Antibody Fv variants against a DUF2158 domain-containing protein

How does an antibody cover a surface where hydrophobic and polar groups lie side by side? The site on this target, a DUF2158 domain-containing protein from Gammaproteobacteria, mixes aliphatic and aromatic side chains with charged ones across strands, loops and helices. Burying carbon is generally favorable, but a polar group taken out of water needs a new partner.

Target sequence: MHIESIYIGLPVYHKDSASCMTMTVRQVLPTGHVVCAWIEHDGREIEKAFWPNELEPGALKFGGSIIG

Starting Fv: VH: QVQLVESGGGVVRPGRSLRLSCAASGFIDSGNWMNWVRQAPGKGLEWVAYIYLLGNLEYYRDSVKGRFTISRDDSKNTLYLQMNSLRTEDTAVYYCARNENIEDDDINPLYAMDVWGLGTTVTVSS VL: DIVMTQSPLSLSVTPGEPASISCRSSQSLLLSNGDNLLDWYLQKPGHSPQLLIYLASNRLSGVPDRFSGSGSGTEYTLKISRVEAEDVGVYYCMQDLSMPYTFGQGTKLEIK

Here is the predicted structure of the unmutated complex.
């Protein structure tokens, strides 16, 4: 994704992920890194940093309108 | 090339207010982050606040939170720091600084504070 | 807050000799993607700070190759292979991993 399209709370997935697991943007660092979070099967919350070009827009939620 | 010029510094008594300005001579959305950094006399650098221009998201160090407000006027390419309830420990040279994409690679842009103003002096004394 | 500790706080160097400045953080600056979020700045006498090194080891374009950064986690080093007169000033490390962003105390470099 382009960094201009990224904001806190945006659902995203890693472009190379086979599962297309949806993560949520938690922070955009002043370096341009994007910190994303998700819940593992055991209920643990995990955070990881990515570059914007590693991310794609996530799926729509609950008939909610993240249409683009 | 972007240039930054601070103004609005001065001498004030504790409890008073000042508004600092940071005028940018170039297009300001390319950096995505604007910062205020201060330096007390004879001391080191201290980060104060930033604004993320695309998200309009602000963050402040705890010692100024609730007293200082960062804002912008895009029509004037100007960043502001409103400083209320000033204390003697706020005495410093205040710099504005901008995060720029510092690599030639548009695929993985990297931002860092590469552009700094000259500073404006704030003195808070009784 | 992440505390950044520099050593030494003052350094006096003969021109042409090497200099080394260390920076220690109270927490790891290693981001989960493998990057170390540590920058180095120089403030020359009477000037604003200028960026030298970003992500611990990358020189900004235009910075002489006699400057090098290294380290990971909690310990970082700035080296100048041959000090020149224009290198005088105060050197700061800064972390931008966690807000508030914090600087070291500074290391003053002087020429003997």
């Amino acid at each position: 994704m382009h960094i201009e399209s990224i904001y806190i709370g945006l659902p995203v997935y890693h472009k190379d992920s086979a599962s297309c697991m949806t993560m949520t943007v938690r922070q955009v660092l002043p370096t341009g890194h994007v910190v994303c979070a998700w819940i593992e099967h055991d209920g643990r919350e995990i955070e990881k940093a990515f570059w914007p070009n590693e991310l794609e827009p996530g799926a729509l939620k609950f008939g909610g309108s993240i249409i683009g | 090339q972007v240039q930054l010029v601070e103004s609005g510094g001065g001498v004030v008594r504790p409890g008073r207010s000042l508004r600092l300005s940071c005028a940018a001579s170039g297009f300001i959305d390319s950096g995505n982050w604007m910062n205020w950094v201060r330096q007390a006399p004879g001391k080191g650098l201290e980060w104060v606040a930033y604004i993320y221009l695309l998200g309009n998201l602000e963050y402040y160090r705890d010692s100024v939170k609730g007293r200082f407000t960062i804002s912008r006027d895009d029509s004037k390419n100007t960043l502001y720091l409103q400083m209320n309830s000033l204390r003697t420990e706020d005495t410093a040279v205040y710099y504005c600084a901008r995060n720029e994409n510092i690599e030639d690679d548009d695929i993985n842009p990297l931002y860092a504070m590469d552009v700094w103003g000259l500073g404006t002096t704030v003195t808070v004394s009784s | 807050d992440i505390v950044m500790t520099q050593s030494p706080l003052s350094l006096s160097v003969t021109p042409g000799e090497p200099a080394s400045i260390s920076c220690r953080s109270s927490q790891s600056l290693l981001l989960s993607n493998g990057d170390n979020l540590l920058d180095w700045y120089l403030q020359k006498p009477g000037h604003s700070p200028q960026l030298l090194i970003y992500l611990a080891s990358n020189r900004l374009s235009g910075v002489p190759d006699r400057f090098s950064g290294s380290g990971s986690g909690t310990e970082y080093t700035l080296k100048i292979s041959r000090v020149e007169a224009e290198d005088v000033g105060v050197y700061y490390c800064m972390q931008d991993l966690s807000m508030p962003y914090t600087f070291g105390q500074g290391t003053k470099l002087e020429i003997k």

All structures and changes in binding here come from computation, not experiment. Residues are numbered sequentially along each chain, not by an antibody scheme. Each design is built on and compared with the reference, the best design so far, beginning with the starting Fv.

Design 1. What does light-chain L31->D do in CDR-L1? Prediction: Computed binding goes down, and the reference stands. The leucine rests against target L29, H33 and A49, whereas the aspartate variant cannot be placed reliably on the target. A charged carboxylate is probably a poor match for this largely nonpolar patch.

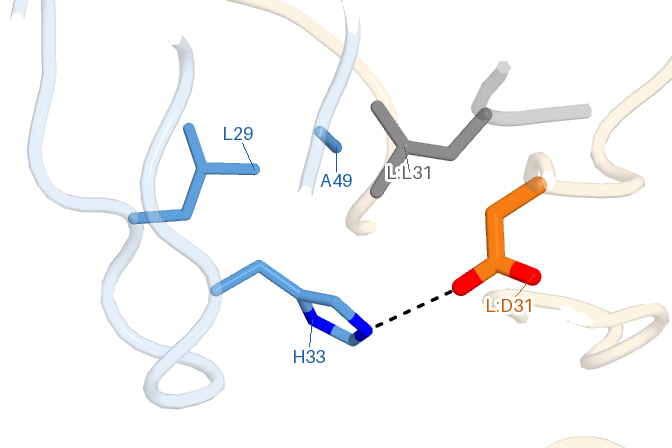
Light-chain L31->D beside target L29, H33 and A49, with the old side chain gray, the new one orange and target residues blue, as in all close-ups. These views use one predicted model apiece and draw its polar contacts as dashes; only those that persist from model to model count as bonds in the text.

Design 2. How does heavy-chain I107->S / light-chain N33->W fare? Prediction: The pair is expected to hurt and is dropped. In the reference, the backbone of I107 in CDR-H3 hydrogen-bonds to target N53, and N33 in CDR-L1 touches target A49. The variant's binding geometry is uncertain. Serine may loosen its loop, or tryptophan may crowd the interface, but the effects cannot be separated.

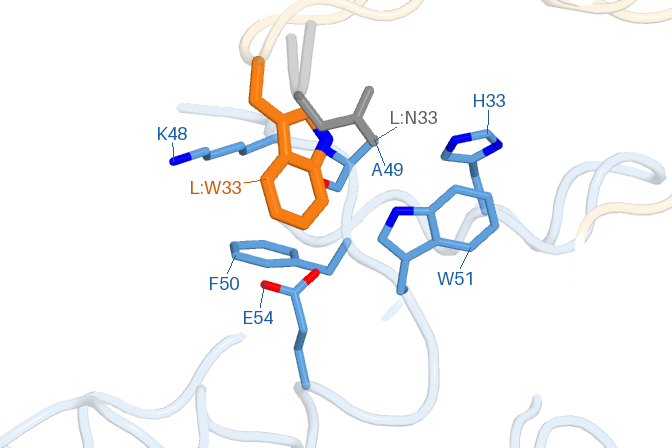
Light-chain N33->W with target H33, K48, A49, F50, W51 and E54.

Design 3. What follows from heavy-chain N99->Y in CDR-H3? Prediction: This is a better predicted binder and becomes the reference. The asparagine hydrogen-bonds to the backbone of target P30; the tyrosine instead lies against that proline. Aromatic rings pair well with proline rings, which may explain the gain. It comes despite heavy-chain Y50, Y52 and L110 losing touch with target P30, V28 and T31, respectively.

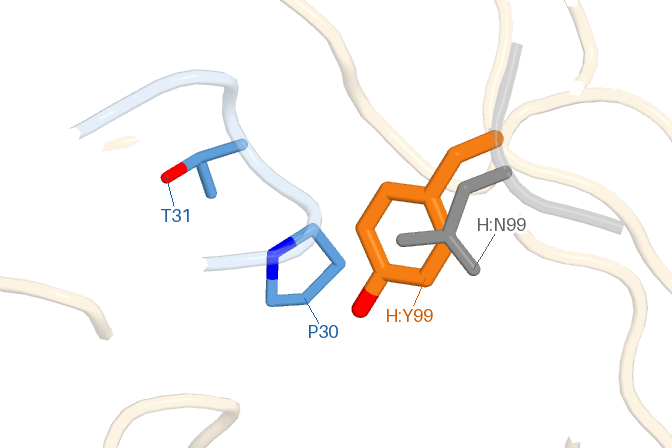
Heavy-chain N99->Y next to target P30 and T31.

Design 4. What happens with heavy-chain L110->W / light-chain S32->Y? Prediction: The design underperforms badly in silico, so neither mutation is kept. L110 in CDR-H3 normally meets target W51, while S32 in CDR-L1 touches target K48 and hydrogen-bonds to the backbone of target A49. No dependable model of the new complex emerges. Both replacements add bulk at existing contacts, so crowding at either is plausible.

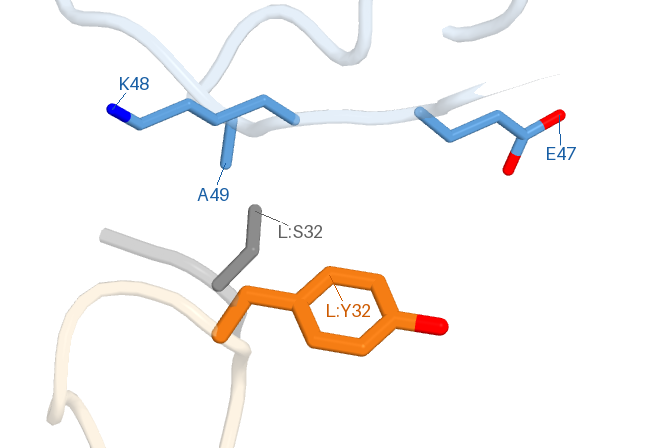
Light-chain S32->Y alongside target E47, K48 and A49.

Design 5. How does heavy-chain Y99->M compare with the reference? Prediction: Computed binding is reduced, and tyrosine stays. Methionine still reaches target P30, and heavy-chain N108 even gains a contact with target W51, so the contacts alone do not explain the decline. A flat, rigid ring may simply fit the proline better than either flexible methionine or polar asparagine.

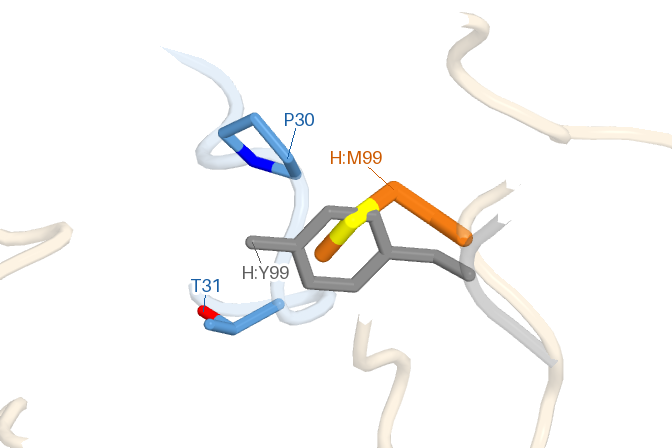
Heavy-chain Y99->M with target P30 and T31.

Design 6. What is the effect of heavy-chain P109->I / light-chain S32->K? Prediction: Computed binding drops sharply, and the reference is retained. P109 in CDR-H3 only grazes target W51, whereas S32 bonds to the target backbone at A49 and sits against target K48. The variant has no trustworthy placement. A new lysine might repel K48 and forfeit the serine's bond, though the proline replacement could also contribute.

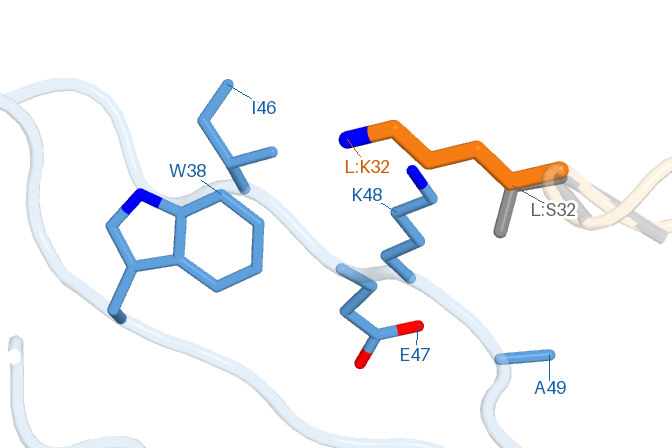
Light-chain S32->K, with the variant overlaid on the reference pose, near target W38, I46, E47, K48 and A49.

Design 7. What about heavy-chain L54->H / light-chain L55->N, in CDR-H2 and CDR-L2? Prediction: This is a far poorer predicted binder and is set aside. L54 lies against target E4, and L55 lightly brushes target H33 and W51. With both leucines made more polar, the modelled arrangement becomes unreliable. Loss of nonpolar surface is a reasonable explanation, without showing which position matters more.

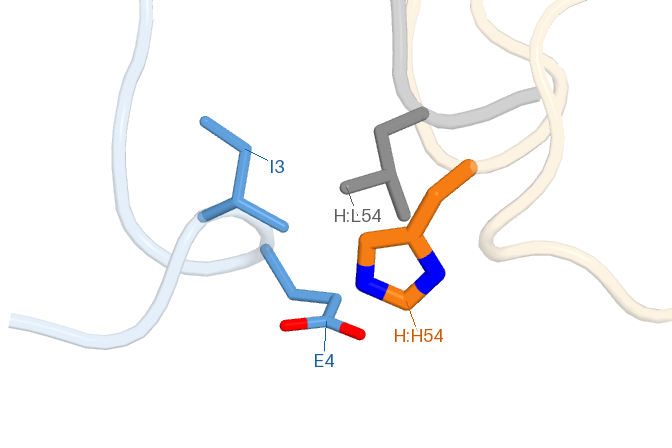
Heavy-chain L54->H near target I3 and E4.

Design 8. Where does heavy-chain P109->Q / light-chain Y101->I lead? Prediction: Computed binding goes up, and both mutations enter the reference. In place of the proline's glancing contact with target W51, glutamine reaches target P52. In CDR-L3, isoleucine gives up the tyrosine's contact with target P30, and heavy-chain N108 also loses its hydrogen bond to target N53. The new contact or a freer CDR-H3 backbone may outweigh these losses, but neither mutation can be credited alone.

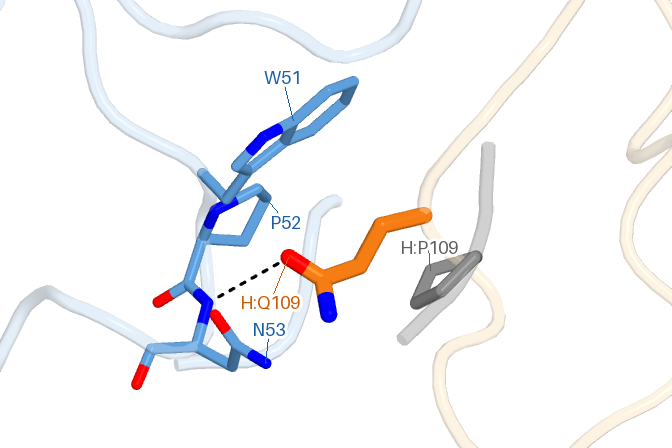
Heavy-chain P109->Q beside target W51, P52 and N53.

Design 9. How does heavy-chain L110->V / light-chain S32->Y perform? Prediction: It underperforms in silico and is not carried forward. Valine keeps the contact with target W51. Tyrosine spreads over target V35, E47 and K48 and hydrogen-bonds to E47, but the serine's bond to the target A49 backbone disappears. Elsewhere, the heavy-chain D106 backbone bonds to target H2, heavy-chain N108 regains its bond to target N53, and light-chain L55 meets target W51. These additions apparently fail to repay the lost backbone bond, the smaller side chain at position 110, or both.

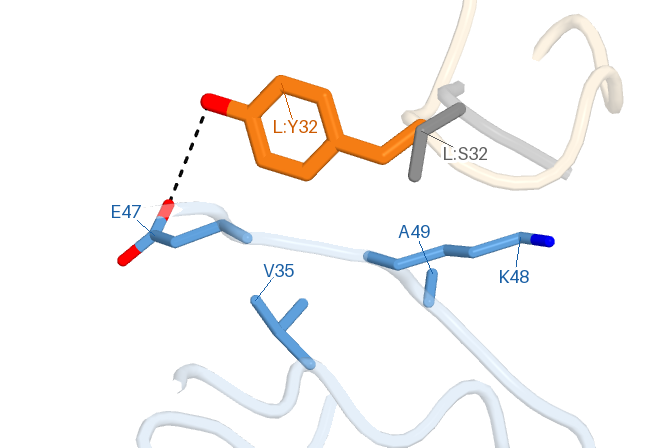
Light-chain S32->Y with target V35, E47, K48 and A49.

Design 10. What comes of heavy-chain S30->D / light-chain L37->S? Prediction: The combination is expected to hurt greatly, leaving the reference as it is. S30 in CDR-H1 has no consistent target partner, while L37 in CDR-L1 leans on target T31. The variant's position on the target is unresolved. Removing the leucine's packing is the more direct explanation, but an effect of the added negative charge cannot be excluded.

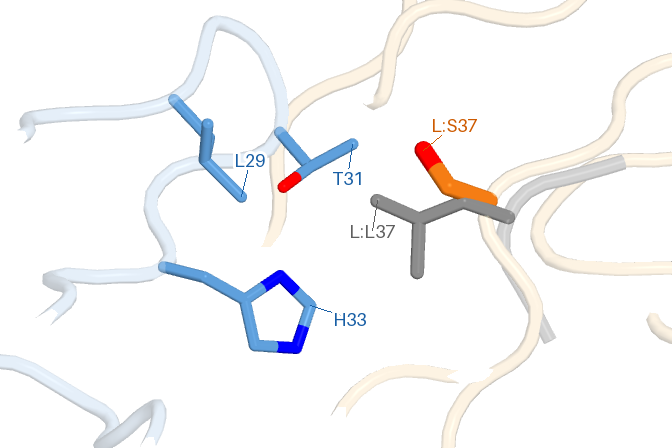
Light-chain L37->S near target L29, T31 and H33.

Design 11. What does heavy-chain D29->E do in CDR-H1? Prediction: Computed binding is essentially unchanged, and the reference keeps aspartate. Neither side chain engages the target steadily, and the mutation preserves the charge while adding only a methylene group. Heavy-chain N108 picks up a contact with target W51, with no evident benefit.

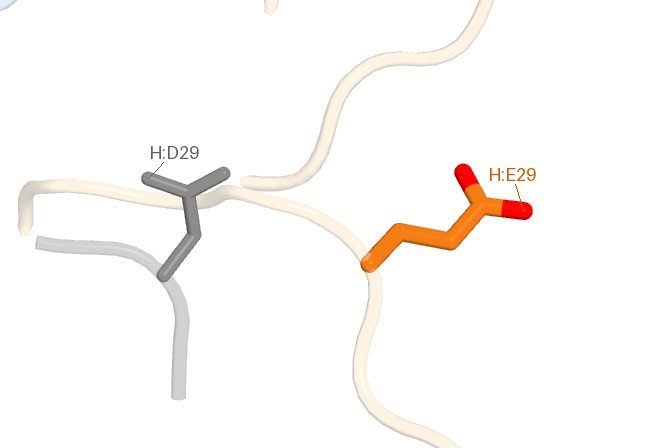
Heavy-chain D29->E, with the reference binder overlaid on the new pose and no target residue near enough to draw.

Design 12. How does heavy-chain W33->P in CDR-H1 turn out? Prediction: Modelled binding is greatly reduced, so tryptophan remains. Its broad ring covers target L29 and P30, and the proline variant yields no convincing complex. Proline removes that aromatic surface, restricts the backbone and lacks an amide hydrogen, so both lost packing and local distortion are possible causes.

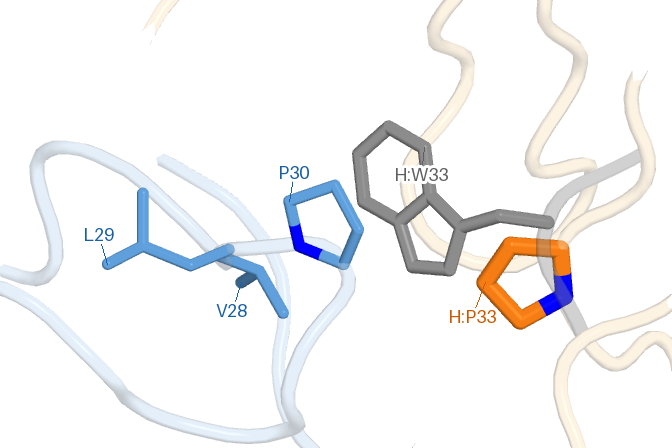
Heavy-chain W33->P beside target V28, L29 and P30.

Design 13. What results from light-chain L31->V / N33->H? Prediction: Computed binding falls steeply, and the pair is discarded. Valine keeps the leucine's contact with target A49 but misses target L29 and H33. The new histidine touches and hydrogen-bonds to target E54, replacing the asparagine's contact with A49. Light-chain S32 and D35 lose their packing against target K48 and H33, respectively. Gains elsewhere, including heavy-chain N108 contacts with target W51 and N53, seem unable to offset this looser CDR-L1 fit.

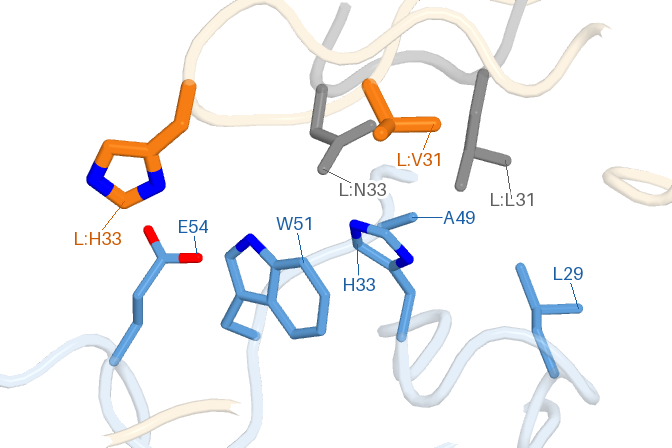
Light-chain L31->V / N33->H with target L29, H33, A49, W51 and E54.

Design 14. What is the outcome of light-chain L31->H? Prediction: The variant is a much poorer predicted binder, and the reference holds. Where leucine bridges target L29, H33 and A49, histidine leaves the binding arrangement in doubt. It offers comparable bulk, but its flat, polar ring probably cannot substitute for a branched hydrocarbon here.

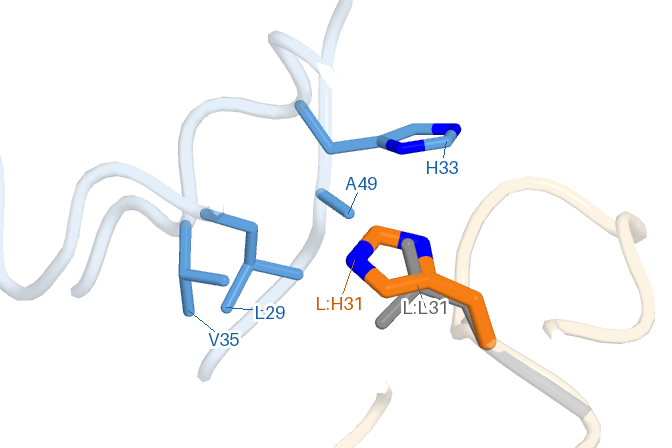
Light-chain L31->H, with the variant overlaid on the reference pose, among target L29, H33, V35 and A49.

Design 15. What happens with heavy-chain L110->I? Prediction: This design outperforms the reference in silico and replaces it. Isoleucine contacts target W51, as leucine does, while light-chain L37 now reaches target H33 and light-chain L55 settles against target W51. Moving the branch point without changing size or hydrophobicity may let the neighboring light-chain loops sit closer to the target.

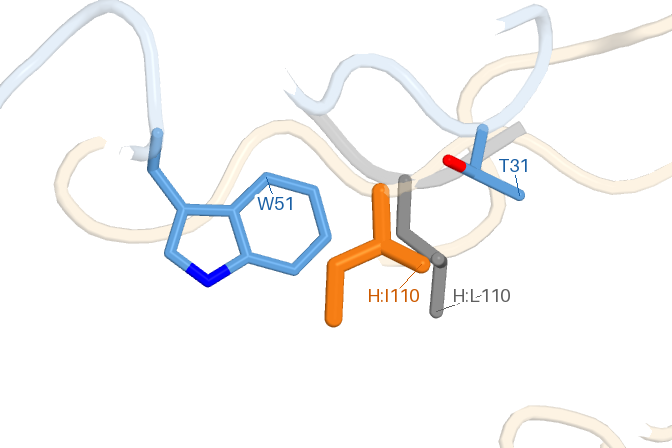
Heavy-chain L110->I next to target T31 and W51.

Design 16. How does light-chain L31->T fare? Prediction: It is expected to hurt severely, and leucine is retained. Threonine still touches target H33 and A49 but no longer reaches target L29. Heavy-chain Y111 also parts from target I3, and light-chain N33 and L37 from target A49 and T31, respectively. Together with the aspartate, valine and histidine variants, this suggests that the position needs leucine's reach and shape as well as its nonpolar character.

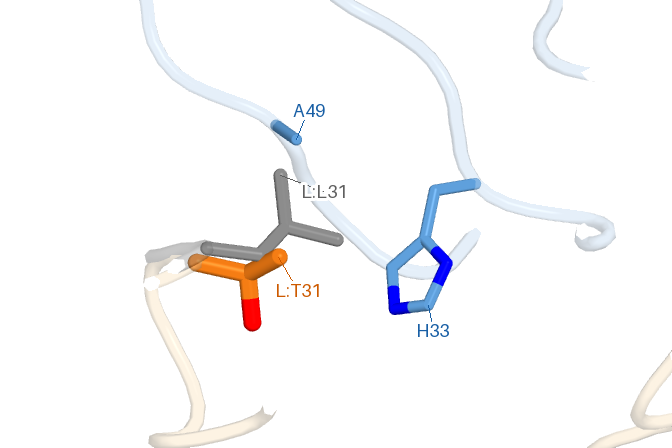
Light-chain L31->T, with the reference binder overlaid on the new pose, beside target H33 and A49.

Which design ranks highest overall? It is design 15, which carries heavy-chain N99->Y / P109->Q / L110->I and light-chain Y101->I. It is a far better predicted binder than the starting Fv, although its interface is modelled with only moderate confidence.

Final Fv: VH: QVQLVESGGGVVRPGRSLRLSCAASGFIDSGNWMNWVRQAPGKGLEWVAYIYLLGNLEYYRDSVKGRFTISRDDSKNTLYLQMNSLRTEDTAVYYCARYENIEDDDINQIYAMDVWGLGTTVTVSS VL: DIVMTQSPLSLSVTPGEPASISCRSSQSLLLSNGDNLLDWYLQKPGHSPQLLIYLASNRLSGVPDRFSGSGSGTEYTLKISRVEAEDVGVYYCMQDLSMPITFGQGTKLEIK

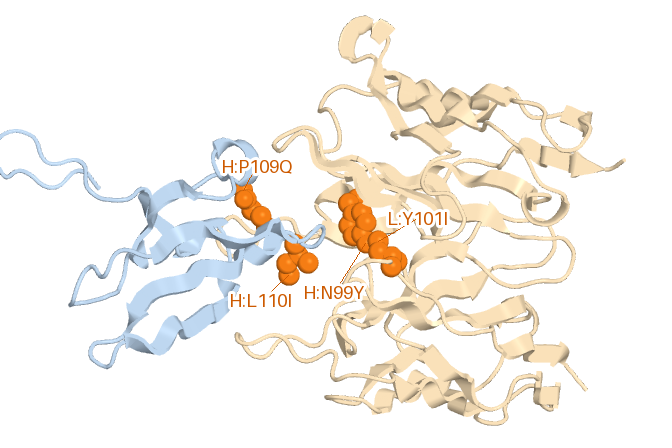
The whole final complex, with the target pale blue, the binder pale orange and side chains that differ from the start as orange spheres.

What does this target want from a binder? The predictions favor aromatic cover around target L29 and P30, supplied by heavy-chain W33 and Y99. Against target W51 they favor a medium-sized aliphatic residue at heavy-chain 110, with isoleucine ahead of leucine. Light-chain 31 does best as a leucine spanning target L29, H33 and A49. Beside it, a small serine at light-chain 32 that bonds to the target backbone appears preferable, though it is only ever replaced alongside another mutation.

The final model draws further packing from heavy-chain L54 and light-chain L37 and L55. Hydrogen bonds link the backbones of heavy-chain I107 and Y111 to target N53 and T31, respectively, and light-chain D35 to target H33. Heavy-chain Q109 and light-chain I101 are supported only as a pair, and neither is among the final model's main contacts.

The predictions argue against shorter or polar residues at light-chain 31, proline at heavy-chain 33 and, more tentatively, bulky residues at light-chain 32 or polar replacements for the supporting leucines. Overall, they favor preserving a close fit over the target's nonpolar patches above adding hydrogen bonds at the expense of that fit.